User: How does a binder grip a site made of a strand edge lined with glutamates and a short helical stretch, where a few nonpolar side chains sit among negative charges? The target is a DUF1934 domain-containing protein, and the binder is a 91-residue minibinder.

Target: MKEKRIIKVTGLQKPINEETHEIELVTEGTCYEKNENLYIVYEESEISGMEGTTTTLKLEGEDKVVLSRYGTSASQMVFQESKRVNSFYDTLYGQFKMELITHHLDIQVDQDTKRGHIEIHYDLNITGLMESSNKLKIQLM

Starting binder: DDEEERILAKQLNYLARFIRNARRKYRKDGKVEILSARIYKEKDEDGTISNVVEAELRIIKKNERIYVNVKAFREGDTLVRRIRILKLKLN

Reply: It has to satisfy exposed backbone groups while accommodating both kinds of side chain. Here the binder's fourth strand, from L79 to K87, forms backbone hydrogen bonds with target T20, E22, E24 and V26. On the binder's first helix, F18 and Y26 lie against target I47. All structures and effects on binding here are a prediction model's best guesses, not measurements.

User: Does K to R at binder position 89 strengthen the hold on the target?

Reply: No, predicted binding stays roughly where it was. K89, near the end of the fourth strand, has no steady partner on the target, and arginine only grazes target E28. One positive charge replaces another at the fringe of the site, and the starting design remains the parent sequence.

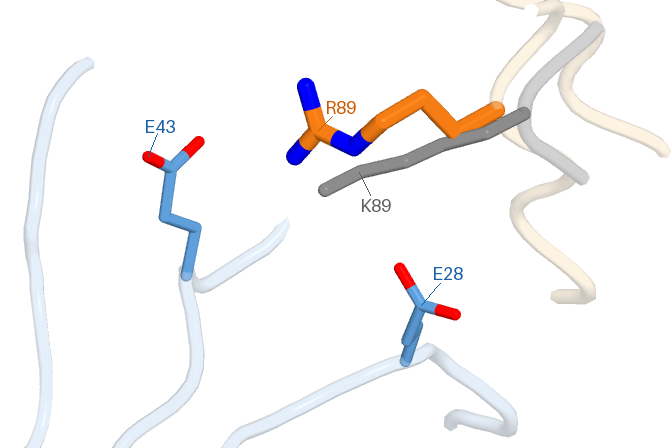
K to R at position 89, with the old side chain in gray, the new one in orange and target E28 and E43 in blue. Throughout, dashed lines are the polar contacts of just the one model drawn; the text counts only contacts that most of the models share.

User: Is the mutant with L to N at position 86 an improvement?

Reply: No, modelled binding is neither better nor worse. Leucine and the more polar asparagine both rest against target V26, which suggests that this strand contact does not depend on a greasy side chain. L86 stays.

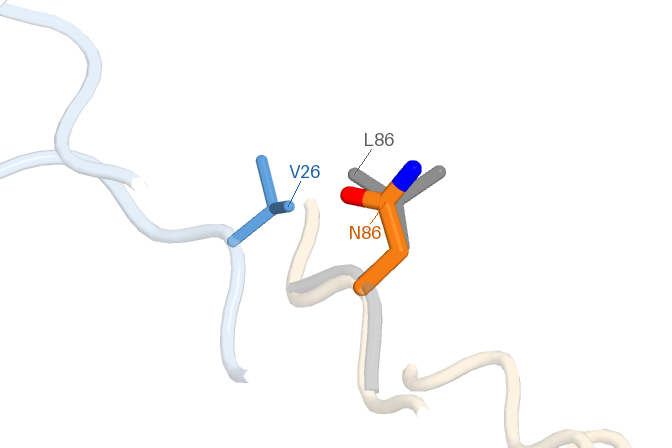
L to N at position 86, beside target V26.

User: Would K to I at position 25 make the binder better?

Reply: Probably, yes, going by the prediction. Lysine on the first helix only brushes target E46, whereas isoleucine settles against it, and binder A22 gains contact with target I47. A compact nonpolar side chain may seat the helix better than a flexible charged one, even beside a glutamate. This mutant becomes the parent sequence.

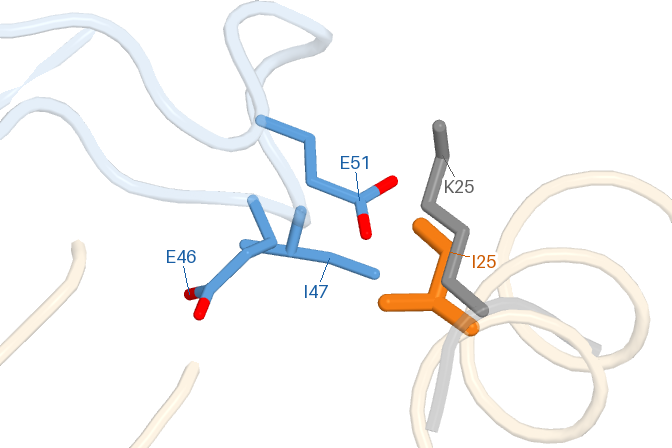
K to I at position 25, with target E46, I47 and E51.

User: Does K to H at position 87 tighten the binder's grip?

Reply: Yes, it is predicted to strengthen binding. Both residues pair with the backbone of target V26 and touch T27. Histidine gives up contact with target L25 but lies against S45 and hydrogen bonds to it, plausibly fastening this end of the strand.

Elsewhere, binder R84 regains a salt bridge to target E24 seen in the starting design. Target E46 loses a hydrogen bond from binder Y26 and a salt bridge from K61, and binder R81 comes off target H21. The parent sequence now carries I25 and H87.

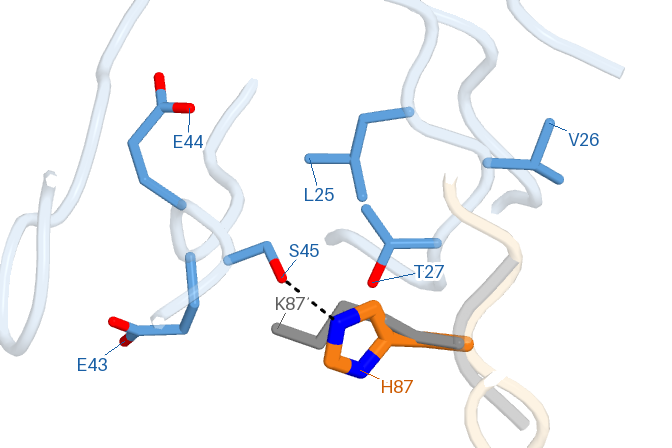
K to H at position 87, with target residues including L25, V26, T27 and S45.

User: Does Y to W at position 26 represent an improvement in binding?

Reply: No, the prediction is about level. Tryptophan covers target E46 and I47 just as tyrosine does, so the larger ring seems to find nothing more to hold. The parent sequence keeps Y26.

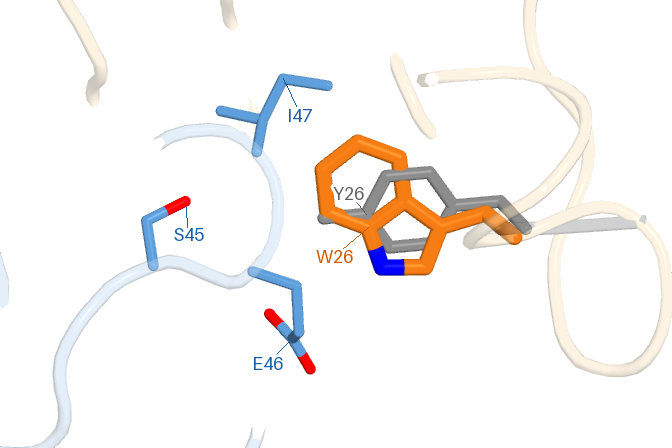
Y to W at position 26, with target S45, E46 and I47.

User: Would S to E at position 36 give a better binder?

Reply: Probably not; it looks unchanged in the model. This position is on the binder's first strand, where neither serine nor glutamate makes lasting contact with the target. The mutation is not kept.

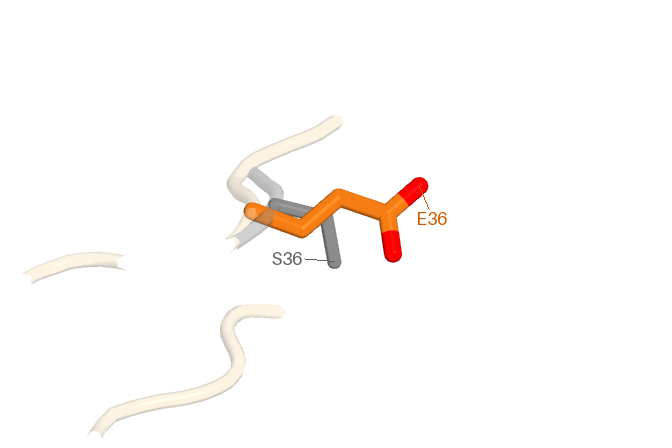
S to E at position 36, with no target residue near enough to draw.

User: Does T to I at position 78 strengthen binding?

Reply: No, computed binding stays about the same. Threonine, early in the fourth strand, only skims target T20, and so does isoleucine. The added nonpolar surface apparently has little to bury itself against, and T78 stays.

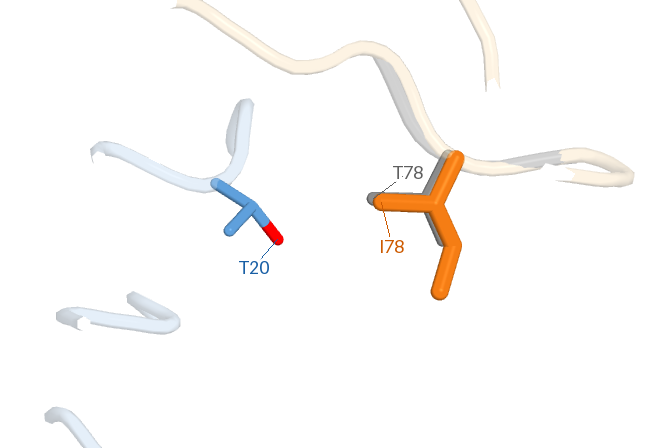
T to I at position 78, near target T20.

User: Does the mutant with I to Q at position 25 improve on the parent sequence?

Reply: No, it is a predicted regression. In the parent sequence, I25 touches both target E46 and I47. Glutamine keeps E46 and hydrogen bonds to its backbone, but loses I47. Binder Y26 likewise leaves I47 and gains a hydrogen bond to E46, while binder I85 picks up target I23. These gains do not appear to repay the lost nonpolar cover on I47.

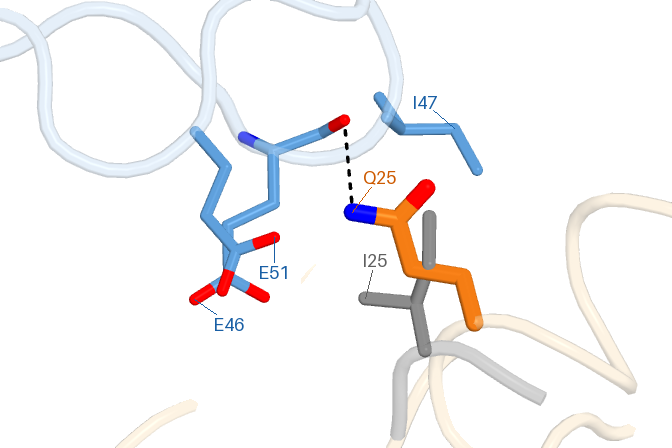
I to Q at position 25, with target E46, I47 and E51.

User: Would going back from I to K at position 25 make the binder better?

Reply: Probably not; the prediction looks worse. Lysine touches target E46 but not I47, and binder Y26 also slips off I47, although binder R81 recovers target H21. Isoleucine therefore still seems to matter with H87 present, and it stays.

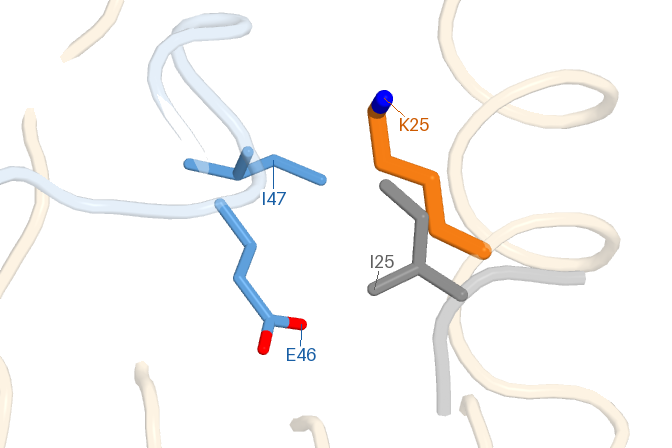
I to K at position 25, with target E46 and I47.

User: Does A to D at position 22 strengthen how the binder holds on?

Reply: No, predicted binding gets far weaker. Alanine's small methyl group sits against target I47. With aspartate, the model cannot place the binder reliably, so there are no new contacts to interpret. A likely cause is the cost of forcing a larger, charged group out of water and into a tight nonpolar contact. A22 stays.

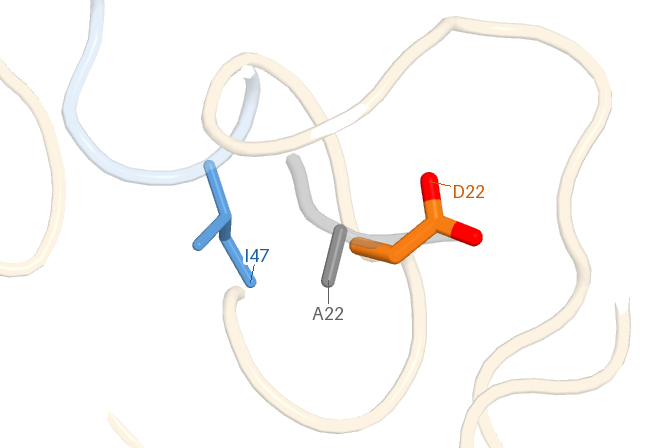
A to D at position 22, with the mutant laid onto the parent sequence's pose beside target I47.

User: Is I to L at position 83 an improvement?

Reply: No, binding is expected to be neither better nor worse. Leucine preserves the backbone hydrogen bonds to target E22 and E24 and adds contact with I23 and S48, while binder R81 loses its packing against target E19. Touching more residues brings no clear benefit here, and I83 is retained.

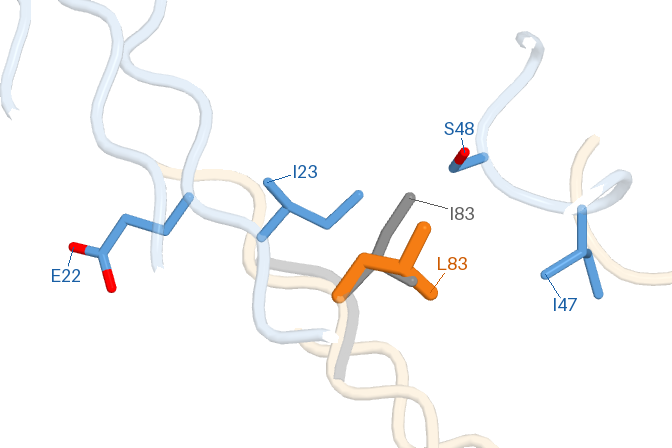
I to L at position 83, with target E22, I23, I47 and S48.

User: Would I to Y at position 25 make a better binder?

Reply: Probably not; it is modelled as worse. Tyrosine keeps target E46 but trades I47 for E51, to which it hydrogen bonds. Binder Y26 and K61 regain their polar links to target E46, and binder R81 meets target H21. Even so, the long ring seems a poor substitute for a branched side chain resting on I47, and the mutation is dropped.

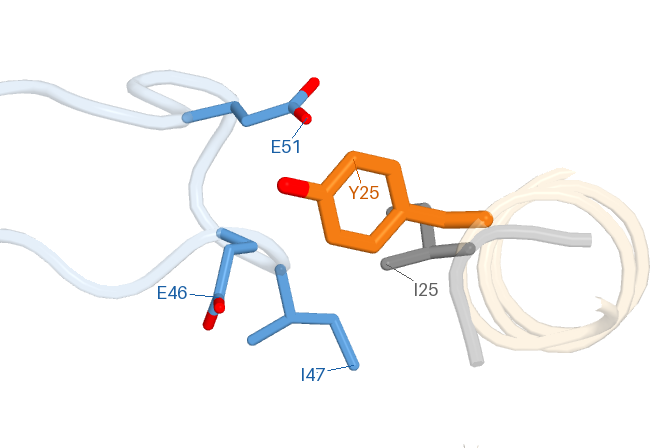
I to Y at position 25, with target E46, I47 and E51.

User: Does I to R at position 25 strengthen the hold?

Reply: No, computed binding gets weaker. Arginine lies along target E46, hydrogen bonds to its backbone and forms a salt bridge with E51, and binder Y26 and K61 also bond to E46. But binder positions 25 and 26 both lose target I47, and R81 no longer rests against target E19. Exposed charge pairs compete with water, so they may be worth less than the packing they replace. I25 stays.

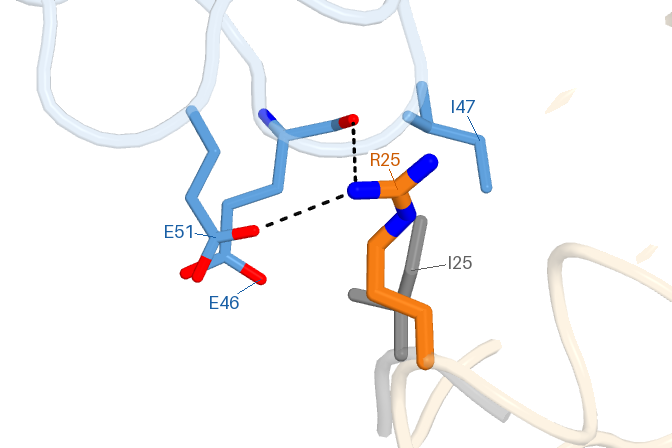
I to R at position 25, with target E46, I47 and E51.

User: Does the mutant with F to W at position 18 represent an improvement?

Reply: No, the model shows a regression. Either ring contacts target I47, and the mutant restores the hydrogen bond from binder Y26 and the salt bridge from K61 to target E46. The contacts do not explain the decline, though tryptophan's bulk may fit less comfortably. F18 is kept.

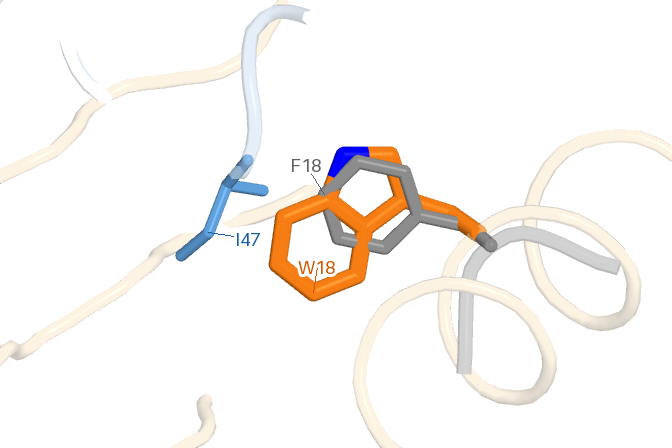
F to W at position 18, beside target I47.

User: Would R to Y at position 81 improve the binder?

Reply: Probably not; predicted binding looks unchanged. Tyrosine loses arginine's salt bridge to target E19 but still leans on that residue, adds H21 and keeps the backbone bonds to T20 and E22. Binder Y26 and K61 regain their bonds to target E46, while binder H87 loses target T27. The changes may simply cancel, and R81 stays.

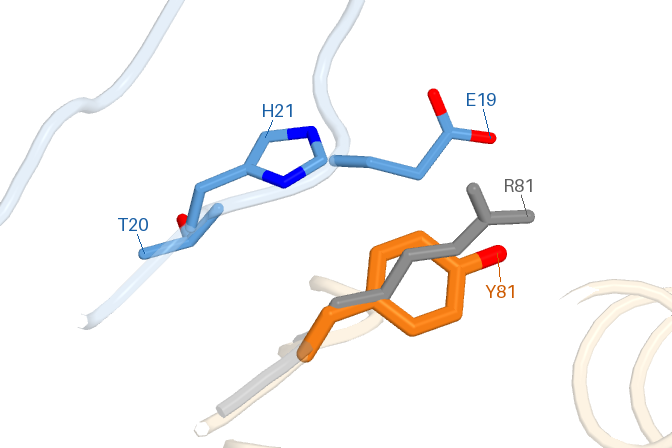
R to Y at position 81, with target E19, T20 and H21.

User: Does L to N at position 79 strengthen binding?

Reply: No, binding is predicted to be much weaker. Leucine lies against target E19 and makes a backbone hydrogen bond with T20 at one end of the paired strands. The asparagine mutant has no trustworthy bound arrangement. Since asparagine offers the same backbone groups, the loss presumably reflects leucine's packing or its better fit in a strand.

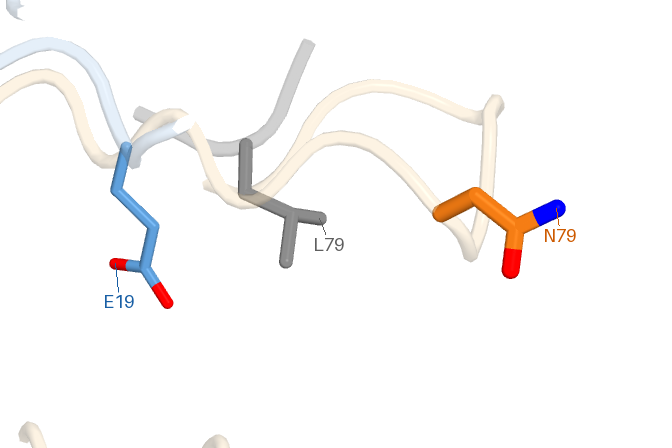
L to N at position 79, with the mutant laid onto the parent sequence's pose near target E19.

User: Is L to H at position 79 an improvement?

Reply: No, it is a large predicted regression. In place of leucine's contacts with target E19 and T20, there is again no dependable picture of the complex. Histidine and asparagine differ in shape but are both polar, which points to a need for nonpolar packing here. L79 stays.

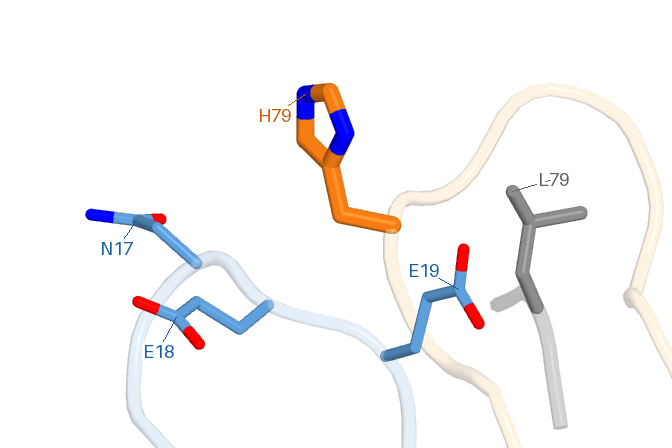
L to H at position 79, with the mutant laid onto the parent sequence's pose near target N17, E18 and E19.

User: Would I to R at position 59 make the binder better?

Reply: Probably not; it looks far worse in the prediction. I59, on the second strand, touches target I47 in the starting design but has no steady target contact in the parent sequence, and arginine makes none either. Yet binder Y26 loses both target E46 and I47. The effect is probably indirect, with a long charged side chain disturbing the packing that positions the helix. The mutation is discarded.

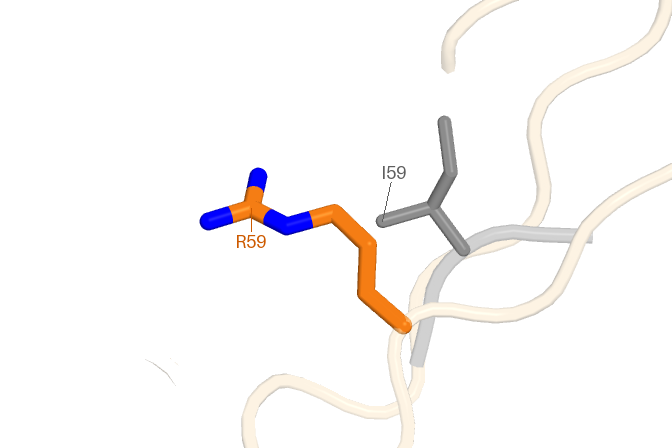
I to R at position 59, with the old binder laid onto the new pose and no target residue near enough to draw.

User: Which design comes out best overall?

Reply: The one combining K to I at position 25 with K to H at position 87. It is predicted to bind far better than the starting design, with a confidently modelled interface.

Final binder: DDEEERILAKQLNYLARFIRNARRIYRKDGKVEILSARIYKEKDEDGTISNVVEAELRIIKKNERIYVNVKAFREGDTLVRRIRILHLKLN

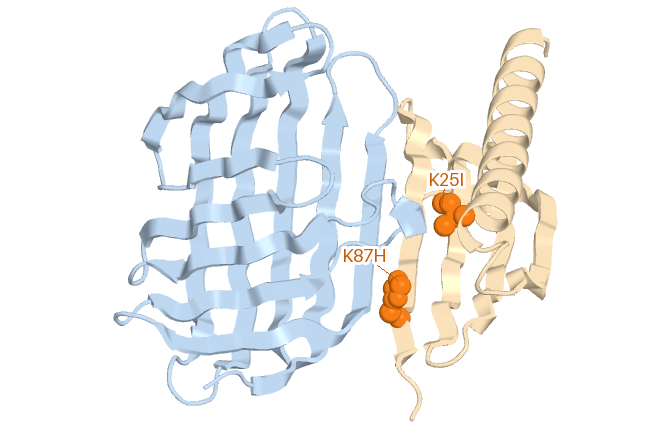
The whole final complex, with the target in pale blue, the binder in pale orange and the side chains that differ from the start as orange spheres.

User: What does this target want from a binder?

Reply: The predictions favor a strand paired with target T20 through V26, using the backbone of binder positions 79, 81, 83, 85 and 87. Among the side chains tried, those at the ends matter most. Position 79 favors nonpolar leucine over asparagine or histidine, and position 87 favors histidine, which reaches target S45, over lysine. Positions 81, 83 and 86 each tolerate the one substitution tried, without gain.

They also favor snug nonpolar cover over target I47 from the binder's helix: phenylalanine rather than tryptophan at 18, small alanine at 22, isoleucine at 25, and tyrosine or tryptophan at 26, probably supported by isoleucine at 59. They argue against aspartate at 22, arginine at 59, and longer polar or charged side chains at 25. Despite the target's many glutamates, the predictions favor keeping I47 covered over trading that packing for hydrogen bonds or salt bridges.